# A Helical Minibinder for a PgbA N-Terminal Domain Protein

The target was a plasminogen-binding protein PgbA N-terminal domain-containing protein from Arcobacteraceae: MSINNFLKKSFIFAFLIISFQNLFANEFEEKSTTLKDIFNKKSSTIAIGNLKLGQTGVVIHKYSDDLQIIVSNAKVVISDENFSVIEFFEFNDLKQDAVATTKKEPQVGDEFILNFMYKNSLLIAPNFESFNQITKDFSNNRFIHPDIFAAKLKYENSLYPTKKEIQDFAIEQNLGTIFFLVENSLYIVDSKTFSILRKINFETNKDLEKKLPFFTRVEDIRESLINFNISNWFKEKESYDSHYKKILGL

The starting design was a minibinder of 68 residues: SDEERRAHLLAAIVLRNFLIELGFSEKKVQKYVKEFLAMVKQNMSLSFKDFTDPEFLKKVEDYAKSLQ

The two are predicted to dock like this:
Amino acid sequence: MSINNFLKKSFIFAFLIISFQNLFANEFEEKSTTLKDIFNKKSSTIAIGNLKLGQTGVVIHKYSDDLQIIVSNAKVVISDENFSVIEFFEFNDLKQDAVATTKKEPQVGDEFILNFMYKNSLLIAPNFESFNQITKDFSNNRFIHPDIFAAKLKYENSLYPTKKEIQDFAIEQNLGTIFFLVENSLYIVDSKTFSILRKINFETNKDLEKKLPFFTRVEDIRESLINFNISNWFKEKESYDSHYKKILGL
Amino acid sequence: SDEERRAHLLAAIVLRNFLIELGFSEKKVQKYVKEFLAMVKQNMSLSFKDFTDPEFLKKVEDYAKSLQ
Repeated sequence: MSINNFLKKSFIFAFLIISFQNLFANEFEEKSTTLKDIFNKKSSTIAIGNLKLGQTGVVIHKYSDDLQIIVSNAKVVISDENFSVIEFFEFNDLKQDAVATTKKEPQVGDEFILNFMYKNSLLIAPNFESFNQITKDFSNNRFIHPDIFAAKLKYENSLYPTKKEIQDFAIEQNLGTIFFLVENSLYIVDSKTFSILRKINFETNKDLEKKLPFFTRVEDIRESLINFNISNWFKEKESYDSHYKKILGL
Repeated sequence: SDEERRAHLLAAIVLRNFLIELGFSEKKVQKYVKEFLAMVKQNMSLSFKDFTDPEFLKKVEDYAKSLQ
């Protein structure tokens, strides 16, 4: 291969990387639409097509310009090129006991915000280098500091976070997506349905240590407690990749 | 038309609900619903009025049972 052909291929590769980042910013942008039909009080059609199954959003009822409430979550269950069907499910993210005693049901004309909170994310990565690179590649996302989740897991003495613990934390912190770096793939997951929205090839440095449960700067107080505590007996049963492959059903 | 397109999607959701009730796996539900939607879009003219017809709903139910 001539040096000119090598430079051309390198330029094309760099261009594809830049275009890929821009595509992500647009793909997971919040989009507003309205409910077109209600079927059996359980589902609605929306005029947005080409969506992924398990993609989510929220249904909003507006009483006035200054008073609106979230009446439901909804997930995409069918999608074609022009329209999708969303299925409603209960919105429990913030326990709104102060809301009116009558539960409002979704109705035709209610607003649906697709990709609600998708820019607010949890990132599970095995080391600083991967964490730092991903946060740079996805600069339009706000990644919660990993030490917050790590501290919760250490307080609960949880070395291997379960799907439920990860999902519950993301929902409690109003994170719409969870990013998992597993082997050489970055998985972007909806926090409410745990559906894989995107799988991206991601080159990793195999020489770098993969930290359990994930990269965090919280001092490993857990290892000193583990040396004193019986949970220390189980800390080497699974690798980072093995654990998160099981979490994603891979 | 937009109504017909939405009616085709509503027919697909009707099938989906019957398949779930019958205990099909998520993978099979997705497969059969996709195939049904393609078939309905290609071969049937539907409107929202069809979903008030018990005979139409029965035909979709019978189709779901035939996939068992």

The site lay mostly on β-strands, where the target's nonpolar Phe39, Ile78 and Val85 were joined by Phe83 from a loop and by the acidic Asp37, Asp80, Glu81 and Glu87. The starting binder met this surface with helices 1 and 2.

All structures and binding changes described here are computed predictions, not experimental observations. Each mutant was made from, and compared with, the current lead, meaning the best design up to that point.

## Helix 1 near the target's Glu87

The mutation R16D replaced a binder arginine that rested against the target's Val77, formed a salt bridge with Glu87 and lay near the like-charged Lys75. After R16D, the predicted affinity was far lower, and the starting design was kept. The mutant could not be placed reliably on the target. Reversing the charge probably turned attraction to Glu87 into repulsion, which Lys75 did not offset.

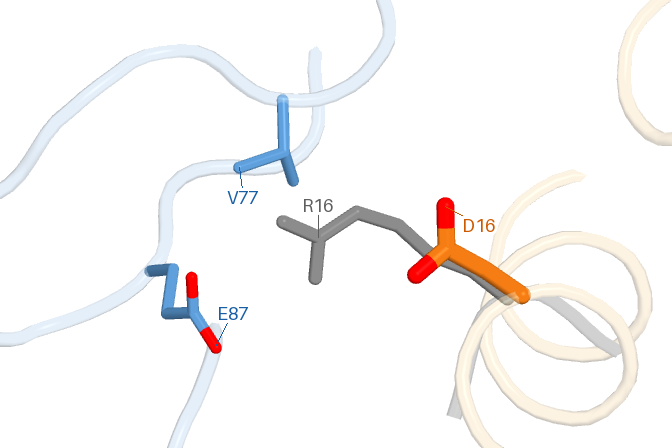
R16D beside the target's Val77 and Glu87, with the old side chain in gray, the new one in orange and target residues in blue. Each close-up shows one of several predicted models, with close polar atoms joined by dashes; only those that persist from model to model count as bonds in the text.

## Helices 3 and 4

T52R+L57Q changed the binder's Thr52 in helix 3 and Leu57 in helix 4, neither of which touched the target consistently. With the starting design as the baseline, the pair raised the modelled affinity, and this mutant became the current lead. The new side chains also lacked lasting contacts, so the interface did not explain the gain, and neither mutation could be credited alone.

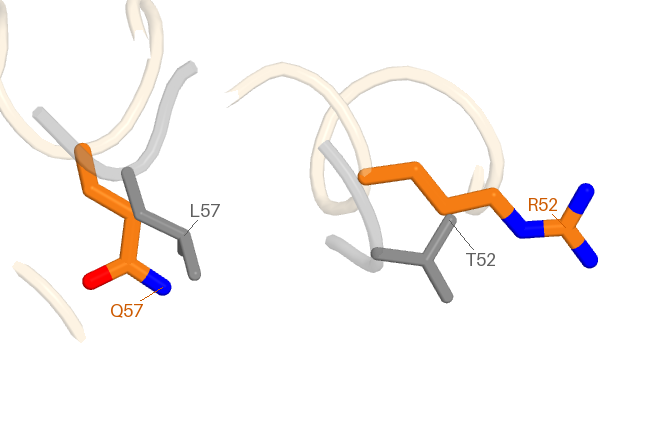
T52R+L57Q, with no target residue near enough to be drawn.

F48N replaced a helix 3 phenylalanine that lay against the target's Asp37. The prediction for F48N pointed to a large gain in affinity, and the mutation was carried forward with T52R+L57Q. Asn48 only grazed Asp37, while the binder's Phe51 now settled against the target's Phe39. A small polar amide was probably a better neighbor for a carboxylate than a bulky ring, and it may have let helix 3 sit more favorably.

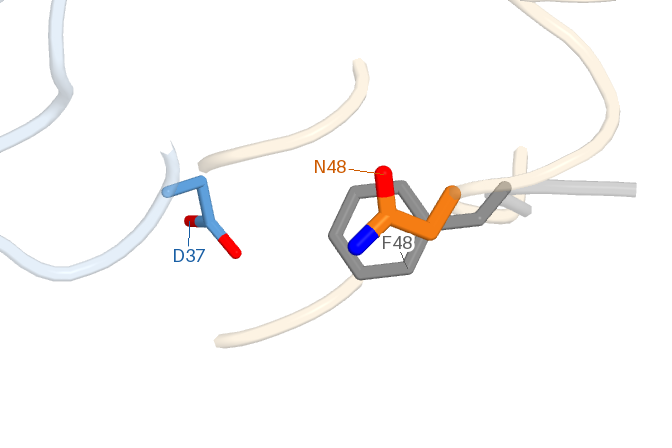
F48N beside the target's Asp37.

## Helix 1 across the target's strands

R6T shortened a binder arginine that formed a salt bridge with the target's Asp37 and also lay against Lys36, Thr45 and Phe83. After R6T, the computed affinity was far lower. Thr6 retained only Phe83, and the binder's Arg5 lost its salt bridge to the target's Asp80. Threonine apparently lacked both the reach and the charge that this position called for.

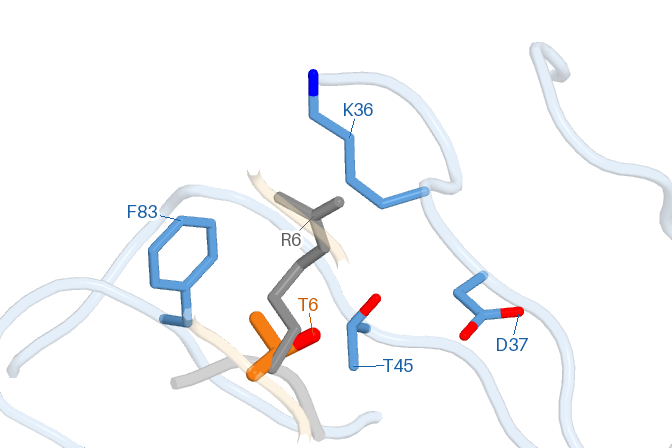
R6T with the target's Lys36, Asp37, Thr45 and Phe83.

I13S+R52K altered the binder's Ile13, which nestled among the target's Phe39, Ile78 and Val85, and its Arg52, which in the current lead hydrogen-bonded to the backbone of the target's Ile38. Relative to that lead, the pair sharply lowered the predicted affinity. Ser13 merely brushed the target's Ser43, Ile78 and Val85, Lys52 held no steady contact, and the binder's Leu9 parted from Val85. Lost nonpolar packing, the lost hydrogen bond or both could have been responsible.

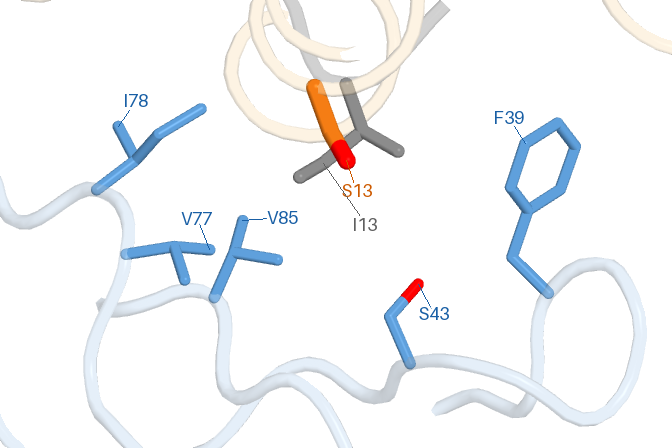
I13S with the target's Phe39, Ser43, Val77, Ile78 and Val85.

I13L exchanged the same isoleucine, with its nonpolar contacts, for an isomer. The likeliest reading of I13L was no real difference in modelled affinity, so Ile13 stayed. Leu13 still met the target's Phe39, Ile78 and Val85, and the binder's Arg16 gained contact with Ile78. This patch seemed to accept different branching when size and hydrophobicity were preserved.

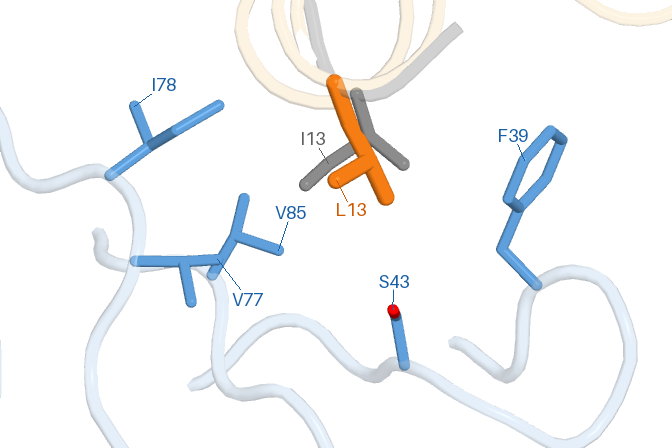
I13L with the target's Phe39, Ser43, Val77, Ile78 and Val85.

L10Q put an amide in place of the binder's Leu10, which rested on the target's Asp37 and Thr45. After L10Q, the expected affinity was much lower. Gln10 hydrogen-bonded to Asp37 and the binder's Arg16 reached the target's Ile78, but the binder's Arg6 lost Thr45 and its Ile13 lost Ile78. A polar group gives up water on entering an interface, and the new bond probably could not repay both that cost and the disturbed packing.

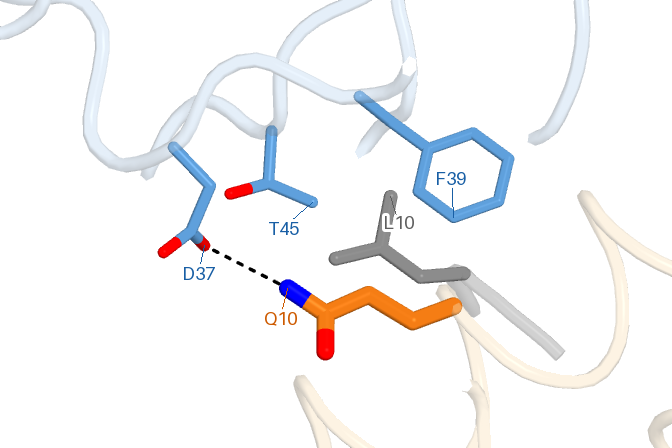
L10Q with the target's Asp37, Phe39 and Thr45.

D2L+N48R changed the binder's Asp2, which leaned on the target's Phe83, and its Asn48, which lightly touched the target's Asp37. Against the current lead, the pair greatly reduced the computed affinity. Leu2 still met Phe83 and Arg48 formed a salt bridge with Asp37, but the binder's Arg6 lost the target's Lys36 and Thr45, and its Leu10 also lost Thr45. Arg48 may have crowded Arg6 at their shared partner, although the effects of the two mutations could not be separated.

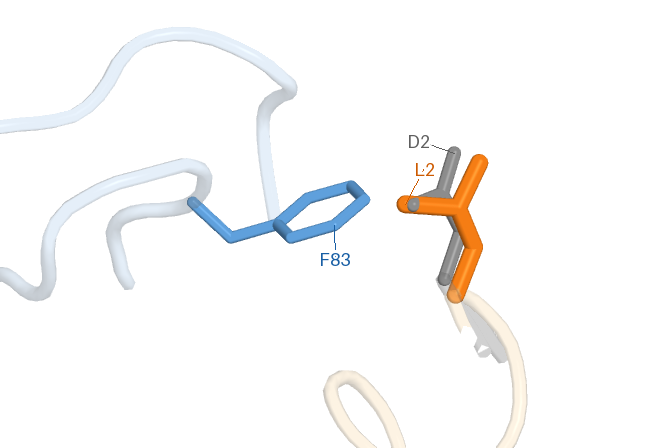
D2L, from the mutant D2L+N48R, beside the target's Phe83.

L10Y introduced an aromatic ring where the binder's Leu10 touched the target's Asp37 and Thr45. The prediction for L10Y indicated a large loss of affinity. The binder shifted, with Tyr10 lying against the target's Ile70, Leu94 and Phe116, while the binder's Arg5 and Arg6 lost their respective contacts with the target's Asp80 and Lys36. Tyrosine was probably too bulky for the original fit. Taken with L10Q, this suggested a preference for a medium-sized aliphatic side chain.

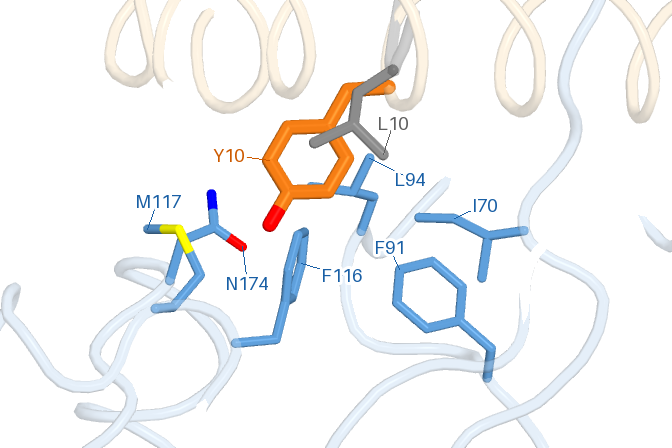
L10Y, with the old binder laid onto the new pose, among the target's Ile70, Phe91, Leu94, Phe116, Met117 and Asn174.

D2L alone removed the charge from the binder residue that leaned on the target's Phe83 at the start of helix 1. After D2L, the predicted affinity was far lower, and no dependable binding arrangement emerged. D2L could therefore have accounted for the earlier loss without N48R. The contacts did not explain this, though aspartate often stabilizes the amino end of a helix.

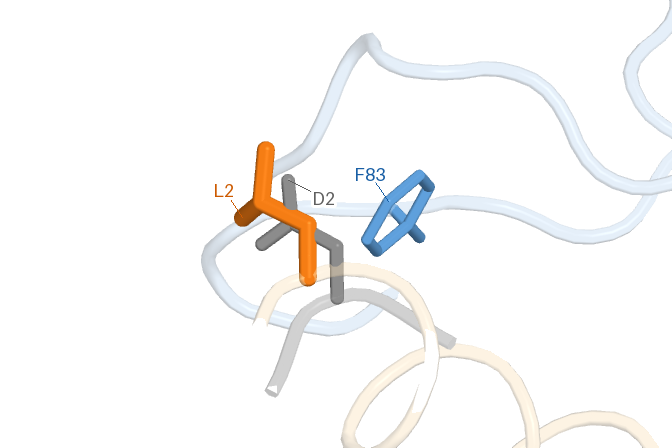
D2L beside the target's Phe83.

R16I+R52A removed the binder's Arg16, partner of the target's Val77 and Glu87, and its Arg52, which bonded to the target's backbone at Ile38. With the current lead as the baseline, the pair lowered the modelled affinity severely. The binder's placement was too uncertain to assign new contacts. As with R16D, losing the Glu87 salt bridge was a plausible cause, but R52A may have contributed.

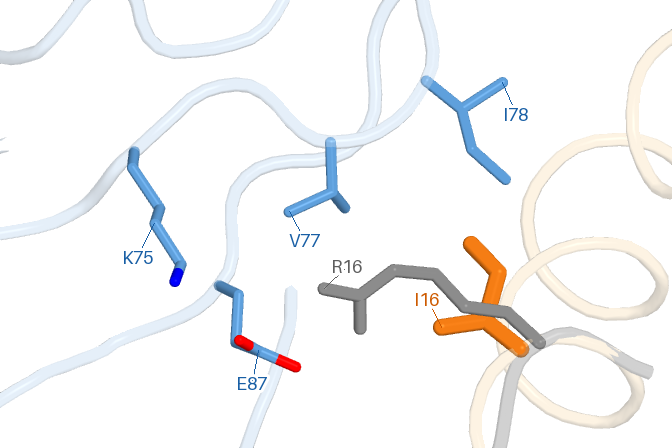
R16I, with the mutant laid onto the earlier design's pose, near the target's Lys75, Val77, Ile78 and Glu87.

L9Q replaced the binder's Leu9, which lay among the target's Ile78, Asp80, Phe83 and Val85. The computed result for L9Q read as a large loss of affinity. No well-defined complex was obtained, probably because an amide was poorly suited to these mostly nonpolar surroundings.

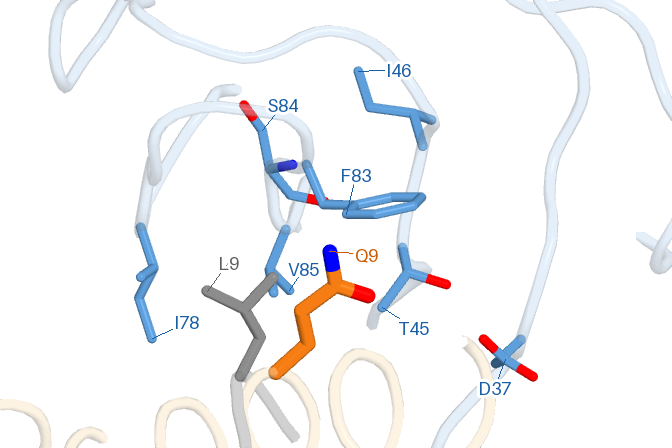
L9Q, laid onto the earlier design's pose, with the target's Asp37, Thr45, Ile46, Ile78, Phe83, Ser84 and Val85.

L9K+I13F changed the binder's Leu9 and Ile13, which shared the target's Ile78 and Val85 from successive helical turns. After both mutations, the expected affinity was far lower, and the binder again had no reliable placement. Burying a lysine charge, fitting in a larger ring or both may have disrupted the packing.

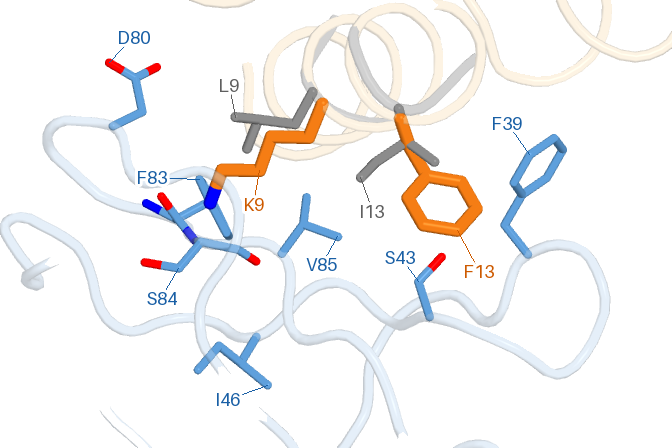
L9K+I13F, laid onto the earlier design's pose, with the target's Phe39, Ser43, Ile46, Asp80, Phe83, Ser84 and Val85.

## Around the target's Phe39

Q57F replaced a helix 4 glutamine that just reached the target's Phe39. Compared with the current lead, Q57F left the predicted affinity near baseline and was not retained. Phe57 pressed against Phe39, but the binder's Phe51 lost that contact and its Arg5 lost the salt bridge to the target's Asp80. One ring seemingly took over from another with little net benefit.

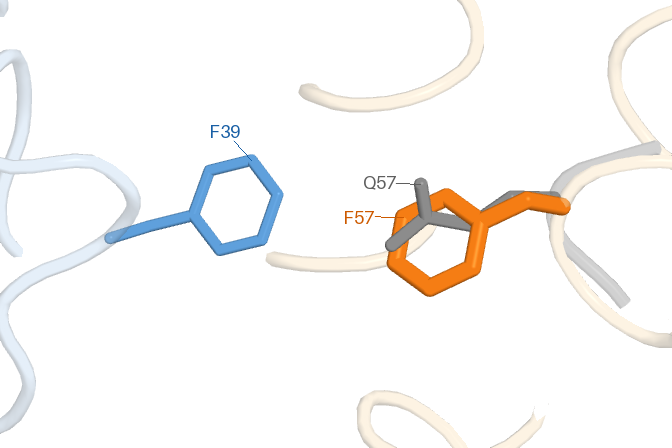
Q57F beside the target's Phe39.

I13S, this time alone, replaced the binder isoleucine seated on the target's Phe39, Ile78 and Val85. The prediction for I13S amounted to a large loss of affinity. Ser13 only skimmed the target's Ser43, Ile78 and Val85, although the binder's Arg52 gained contact with Phe39. The serine was thus damaging without R52K, probably because it was too small and polar to cover the patch.

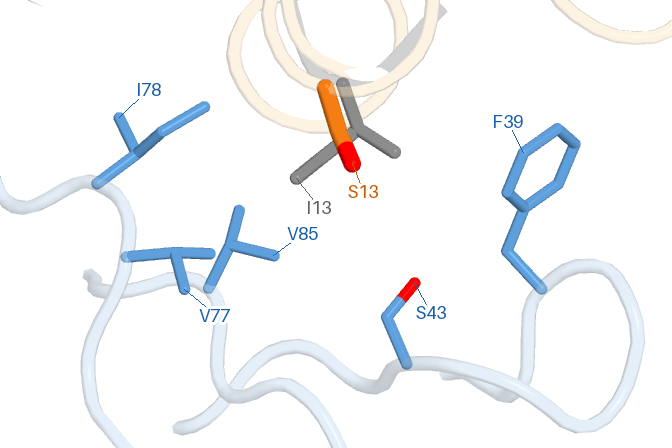
I13S with the target's Phe39, Ser43, Val77, Ile78 and Val85.

F51V put a smaller nonpolar side chain in place of the helix 3 phenylalanine that rested on the target's Phe39. After F51V, the modelled affinity was higher, and this mutant became the current lead. Val51 scarcely reached Phe39, and the binder's Arg5 lost its salt bridge to the target's Asp80. However, the binder's Arg52 now lay against Phe39, and its Asn48 hydrogen-bonded to the target's Asp37. Removing bulk may have let these neighbors approach more closely.

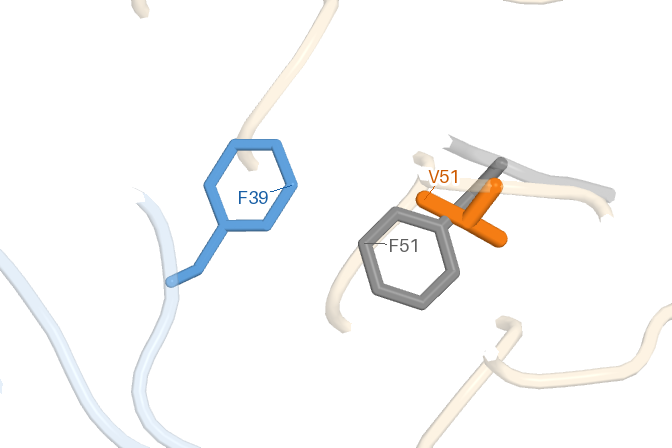
F51V beside the target's Phe39.

## The interface as a whole

The best design overall, predicted to bind far better than the start, carried F48N+F51V+T52R+L57Q: SDEERRAHLLAAIVLRNFLIELGFSEKKVQKYVKEFLAMVKQNMSLSNKDVRDPEFQKKVEDYAKSLQ

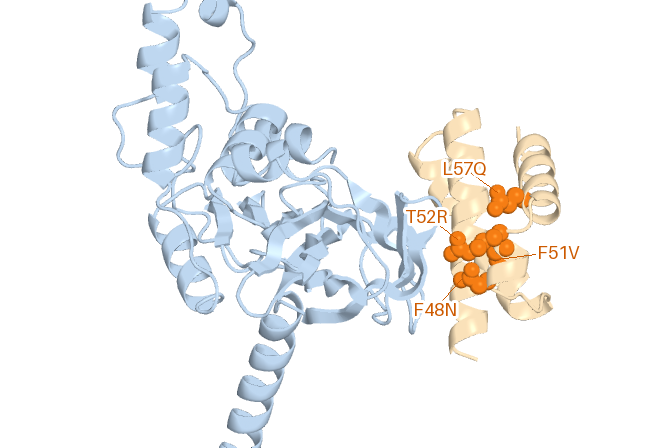
The final complex, with the target in pale blue, the binder in pale orange and the side chains that differ from the start as orange spheres.

The predictions favored an interface carried by helix 1, with medium-sized aliphatic side chains at binder positions 9, 10 and 13 covering the target's Phe39, Thr45, Ile78, Phe83 and Val85. Isoleucine and leucine served about equally at position 13. Around this core, they favored keeping the binder's Asp2, along with Arg6 and Arg16 to pair with the target's Asp37 and Glu87.

On helix 3, they favored a small polar residue at position 48 and a small nonpolar one at 51 over phenylalanine. The binder's Arg52 reached the target's Ile38 and Phe39, although its contribution was never isolated. The changes to avoid were polar or oversized side chains in the helix 1 core, removal of its flanking charges, and new contacts gained at the expense of existing packing.